# Fitting a minibinder to a VacJ family lipoprotein

The surface covered on this target, a VacJ family lipoprotein, is made mostly of helices and loops near its C-terminal end. Aromatic rings and leucines lie exposed there among acidic and other polar side chains. An 84-residue minibinder with three helices rests across them.

Target sequence: MAFLSACAGTQSRNTDPINDPWEGYNRKIHAFNMGVDRYVARPLAKGYDTVTPAPIKRGIGNFFRNLNYPVTAFNQIMQGKWQELGESTDRFLANTIFGLLGFFDIASRADLPYHREDFGQTLAVWGWKDSNYLVMPFLGPYTTRDLLGRSFYGYLHPISYAAREGVYWPIPAELIQLRSELLPLDAEIDAQYDPYVFIRDAWLQRRTNLIYDGSPPELDYEALLEDFEE

Starting binder: MPHNLSMKSPEFKKRAKKVLKKELKEWKKIDKEPGDDPESEDEYYARMAKVRRNVADTALEGVPDEEHEEVVKKVYKVLPKQNQ

Every structure and outcome here is a computational prediction, with nothing measured in a lab. Each trial mutates the current lead, meaning the best design so far, and is judged against it.

## Trial 1: D42K

Binder Asp42, in helix 2, only grazes target Glu181, Leu182 and Leu185. The predicted verdict on D42K is improved binding, and the mutation is carried forward.

Lys42 hydrogen-bonds to the backbone of target Glu181, while binder Tyr44 gains hydrogen bonds to the target backbone at Ala202 and Arg206. A positive side chain probably suits this acidic neighborhood better than a negative one.

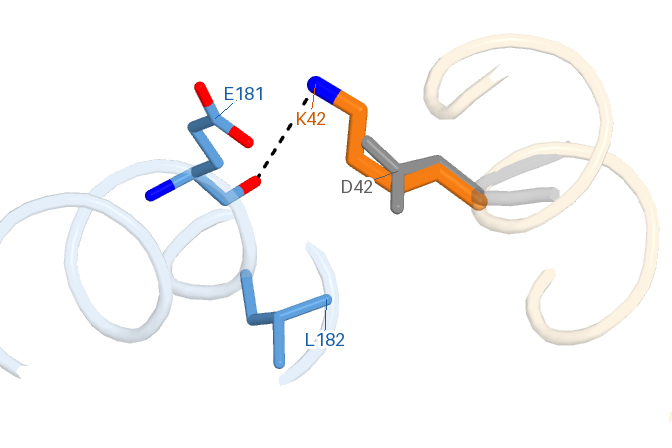
D42K near target Glu181 and Leu182, with the old side chain in gray, the new one in orange and target residues in blue. Here and below, any dashes link polar atoms that lie close in one sampled model; the description keeps to bonds found in a majority of the models.

## Trial 2: Y45L

Binder Tyr45, in helix 2, rests against target Leu185, Ala202 and Trp203. Y45L swaps its ring for a smaller, branched side chain. What follows for predicted binding is impairment, so Tyr45 stays.

Leu45 reaches only target Leu185, and binder Tyr44 loses its bonds to the target backbone. The ring is probably needed to span this patch and steady its neighbor.

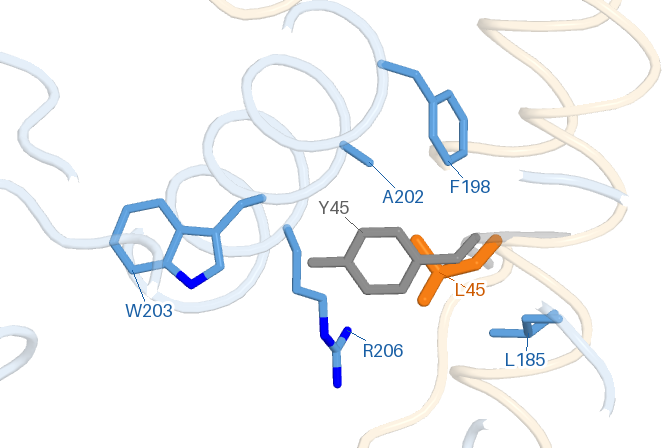
Y45L with target Leu185, Phe198, Ala202, Trp203 and Arg206.

## Trial 3: P34A

Binder Pro34, in the loop after helix 1, contacts target Asn209 and Gly214. The P34A form is predicted to grip the target more tightly and becomes the current lead.

Ala34 merely brushes target Arg206, but binder Asp36 and Glu41 both gain salt bridges to that arginine. Removing the rigid proline may let the loop position these acids better.

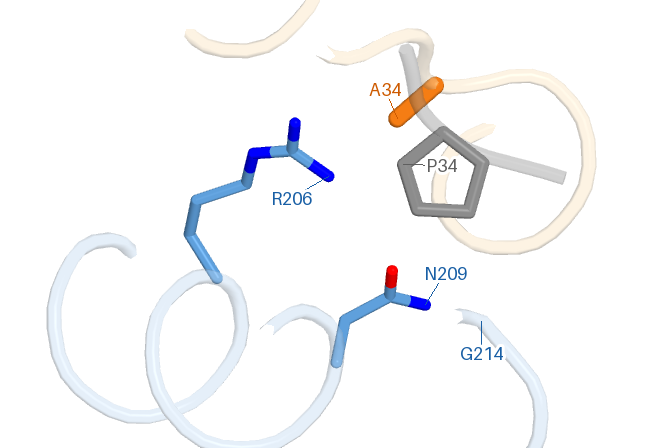
P34A with target Arg206, Asn209 and Gly214.

## Trial 4: Q84R

Gln84, the binder's last residue, makes backbone-to-backbone hydrogen bonds with target Asp130 and Ser131. With Q84R, the binder is predicted to perform like the current lead, which is retained.

Arg84 has only glancing contact with target Arg13, Asp130 and Tyr212. The chain end may be too mobile to contribute much.

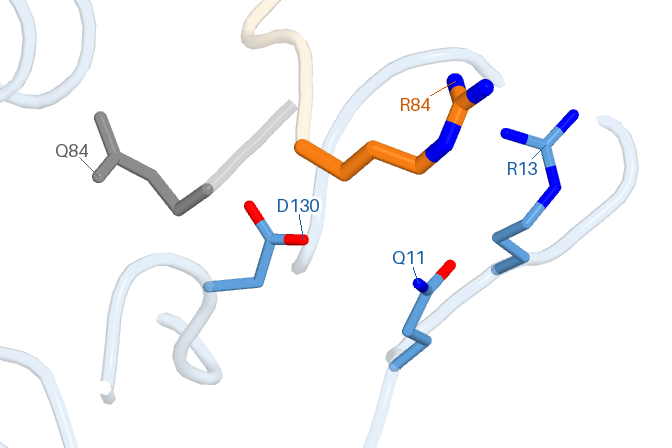
Q84R near target Gln11, Arg13 and Asp130, with the old binder laid onto the new pose.

## Trial 5: A16T

Binder Ala16, in helix 1, sits against target Phe228. In the model, the A16T variant seems to bind about as strongly as the current lead, and it is set aside.

Thr16 meets the same ring, suggesting room for a slightly larger residue. Elsewhere, the binder's tail gains contacts while the salt bridges to target Arg206 disappear.

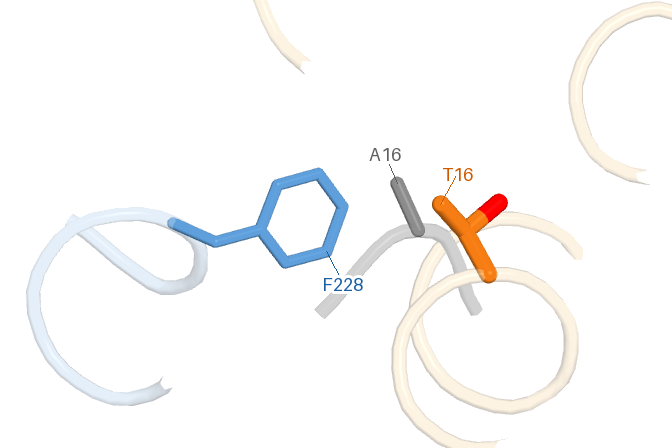
A16T beside target Phe228.

## Trial 6: K42Y

In the current lead, binder Lys42 lies against target Leu182. The computed verdict on K42Y is reduced binding, so lysine stays.

Tyr42 settles on target Pro184 and Leu185, and binder Asp36 loses its salt bridge to target Arg206. Lysine has now beaten both an acid and an aromatic, which suggests that positive charge near target Glu181 matters.

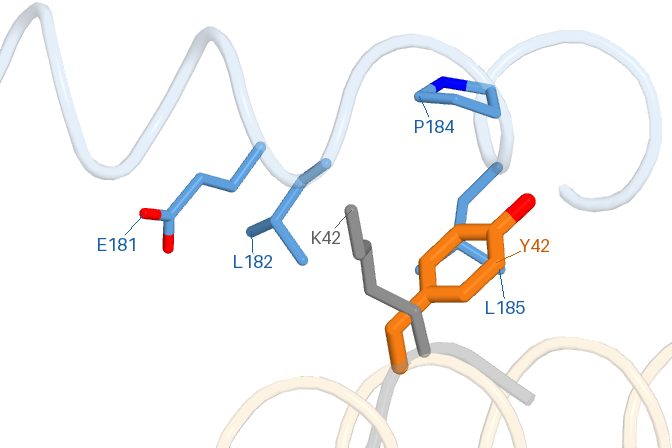
K42Y with target Glu181, Leu182, Pro184 and Leu185.

## Trial 7: K28Y

Binder Lys28, in helix 1, leans on target Tyr221. K28Y makes it aromatic, with no net effect on predicted binding. The lead keeps lysine.

Tyr28 contacts target Leu219 and hydrogen-bonds to its backbone, apparently an even trade for the old contact.

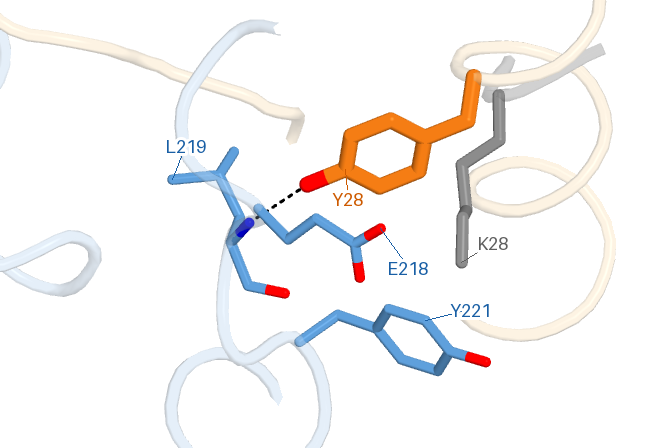
K28Y with target Glu218, Leu219 and Tyr221.

## Trial 8: L60V

Binder Leu60, in helix 2, presses against target Tyr193. The L60V form is expected to hold the target just as tightly, and the lead is unchanged.

The shorter valine scarcely reaches that ring, and binder Arg53 loses contact with it too. Position 60 may be peripheral enough to tolerate trimming.

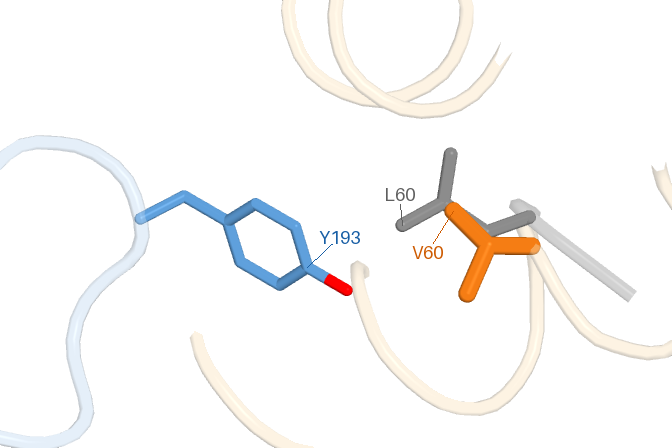
L60V beside target Tyr193.

## Trial 9: M48K

Binder Met48, in helix 2, contacts target Phe198. Modelled with M48K, the binder matches the current lead, so methionine remains.

Lys48 hydrogen-bonds to target Gln205, while binder Asp31 loses contacts with target Gln205 and Asn209. The gains and losses plausibly cancel.

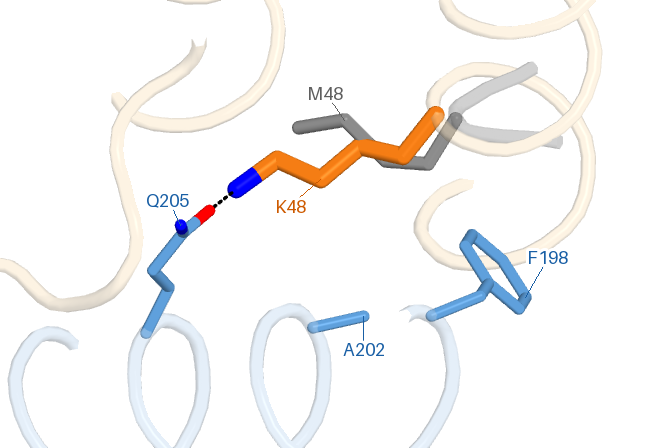
M48K with target Phe198, Ala202 and Gln205.

## Trial 10: R52Y

Binder Arg52, in helix 2, lies against target Phe198 and Asp201, forming a salt bridge with the latter. The R52Y variant appears, by prediction, to bind more strongly than the current lead, and it takes over.

Tyr52 keeps both neighbors and hydrogen-bonds to target Asp201, which gains a salt bridge from binder Lys81. Tyrosine probably suits this mixed site by offering a ring to the phenylalanine and a hydroxyl to the acid.

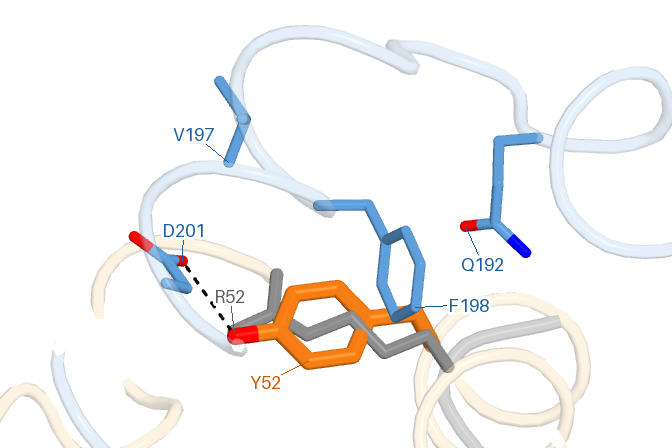
R52Y with target Gln192, Val197, Phe198 and Asp201.

## Trial 11: E41N

Binder Glu41, in helix 2, now only skims target Arg206. The verdict on E41N is unchanged predicted binding, and glutamate stays.

Asn41 hydrogen-bonds to that arginine, so a neutral polar partner seems to serve as well as an acid.

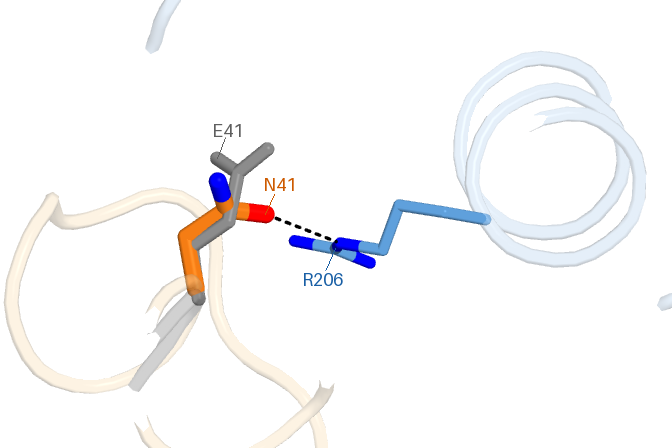
E41N beside target Arg206.

## Trial 12: W27Y

Binder Trp27, in helix 1, rests on target Gln205. W27Y shrinks the ring system. No net change in computed binding follows, and the mutation is not kept.

Tyr27 touches the same glutamine, suggesting that tryptophan's extra bulk adds little.

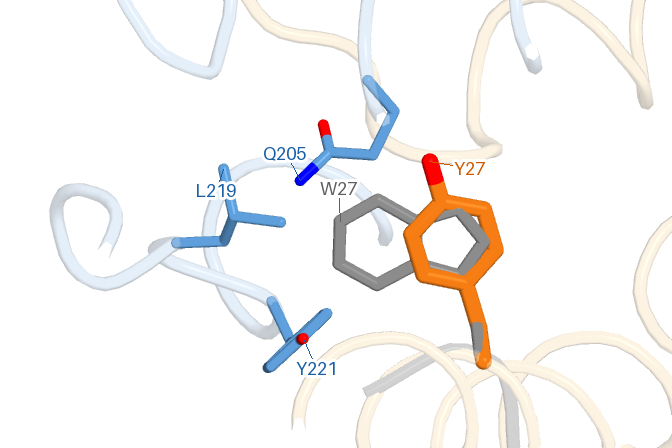
W27Y with target Gln205, Leu219 and Tyr221.

## Trial 13: W27M and P80G

Binder Trp27 still contacts target Gln205, while binder Pro80, in helix 3, meets target Leu219, Tyr221 and Leu224. The form carrying W27M and P80G is predicted to grip more tightly, and both mutations join the lead.

The backbone of Met27 hydrogen-bonds to target Gln205, and Gly80 lightly brushes target Pro17, Ile18 and Asp201. Binder Lys25 gains contact with target Tyr221, as does binder Asp31 with target Asn209. More flexible residues may let the helices resettle, but neither mutation can be credited alone.

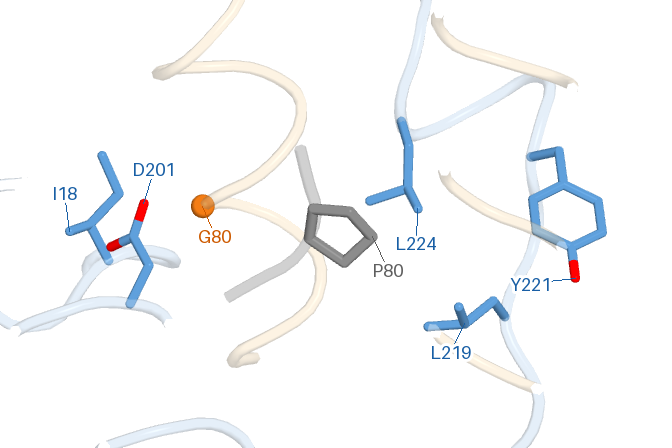
P80G with target Ile18, Asp201, Leu219, Tyr221 and Leu224.

## Trial 14: D36G

Asp36, in the binder's first connecting loop, touches target Tyr114 and forms a salt bridge with target Arg206. With D36G, predicted performance is level with the current lead, which keeps aspartate.

Gly36 hardly reaches the tyrosine, but binder Asp31 takes up a salt bridge to the arginine, which may compensate.

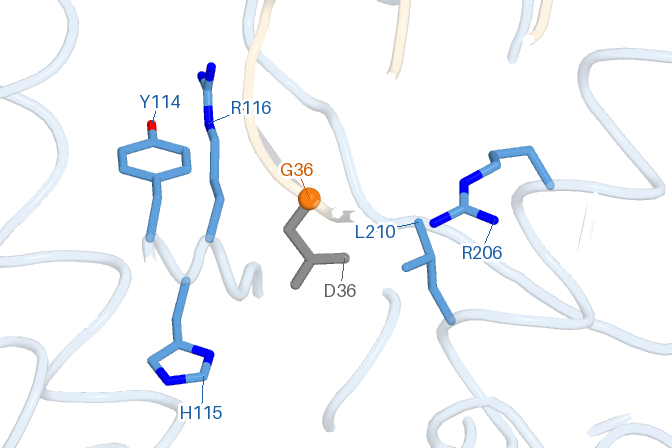
D36G with target Tyr114, His115, Arg116, Arg206 and Leu210.

## Trial 15: V78F

Binder Val78, in helix 3, sits against target Phe228. The modelled V78F variant seems to bind about as strongly as the current lead, so valine stays.

Phe78 spreads across target Leu224, Leu225 and Phe228, but binder Lys74 loses its hydrogen bond to the Phe228 backbone. Such losses may offset the broader hydrophobic contact.

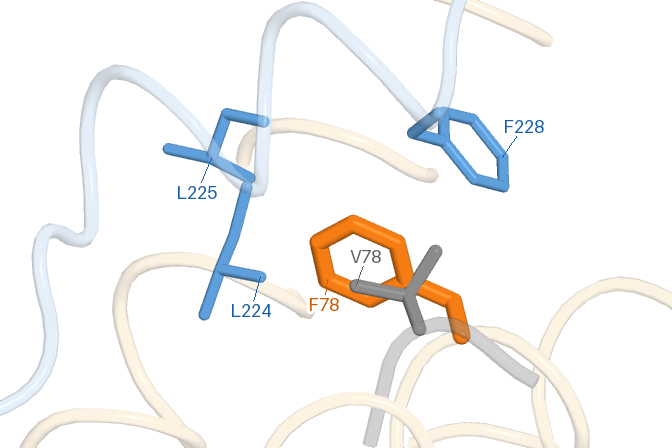
V78F with target Leu224, Leu225 and Phe228.

## Trial 16: M48W and V78L

Binder Met48 now contacts target Phe198, Ala202 and Gln205, and binder Val78 contacts target Phe228. The computed verdict on M48W with V78L is unchanged binding, and neither is kept.

Trp48 adds target Asp201 to its contacts and Leu78 adds target Leu224, while binder Met27 and Tyr44 lose hydrogen bonds to target Gln205. Extra bulk may again be trading against polar contacts, though the individual effects cannot be separated.

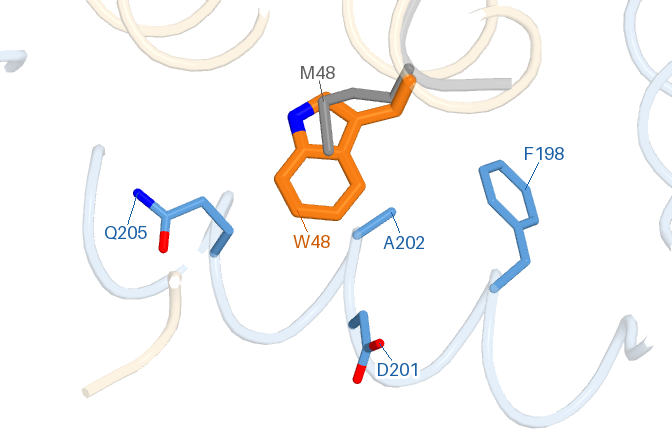
M48W with target Phe198, Asp201, Ala202 and Gln205.

## Trial 17: K28I

Binder Lys28 now forms a salt bridge with target Glu218. K28I removes the charge, with no net effect on expected binding. The lead stands.

Ile28 nestles against target Leu219 and Tyr221. Lysine, tyrosine and isoleucine perform alike here, probably because this stretch offers both polar and hydrophobic partners.

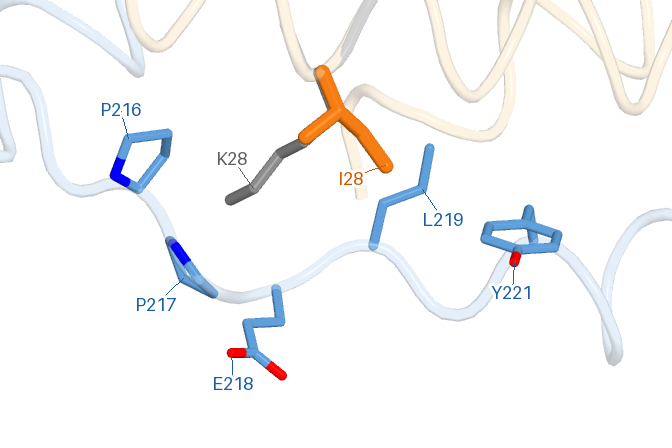
K28I with target Pro216, Pro217, Glu218, Leu219 and Tyr221.

## The best design

The best design comes from trial 13 and carries W27M, P34A, D42K, R52Y and P80G. It is predicted to bind far better than the start, and its interface is modelled with confidence.

Final binder: MPHNLSMKSPEFKKRAKKVLKKELKEMKKIDKEAGDDPESEKEYYARMAKVYRNVADTALEGVPDEEHEEVVKKVYKVLGKQNQ

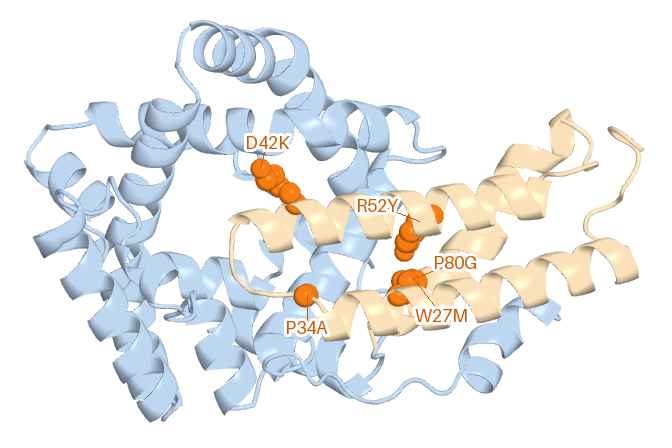
The whole final complex, with the target in pale blue, the binder in pale orange and side chains that differ from the start as orange spheres.

## What this target wants from a binder

The predictions favor a helix 2 that combines aromatic rings with well-placed charge. Binder position 42 does best with lysine near target Glu181. Position 45 prefers tyrosine, spanning target Leu185, Ala202 and Trp203. Position 52 also prefers tyrosine, serving both target Phe198 and Asp201.

Around that center, the modelled binder covers target Tyr221, Leu224, Leu225 and Phe228 with nonpolar residues at positions 16, 20, 24 and 78, and surrounds target Tyr193 with positions 53, 56, 57, 60 and 72. Binder Asp31, Asp36, Glu41 and Tyr44 supply polar partners for target Gln205, Arg206 and Asn209, although the acids at 36 and 41 are individually replaceable. Alanine is favored over proline at binder position 34, and Met27 and Gly80 are favored as a pair.

The predictions argue against aspartate or tyrosine at binder position 42 and leucine at 45. They also show no benefit from the bulkier residues tried at 16, 48 and 78, even where these touch more of the target.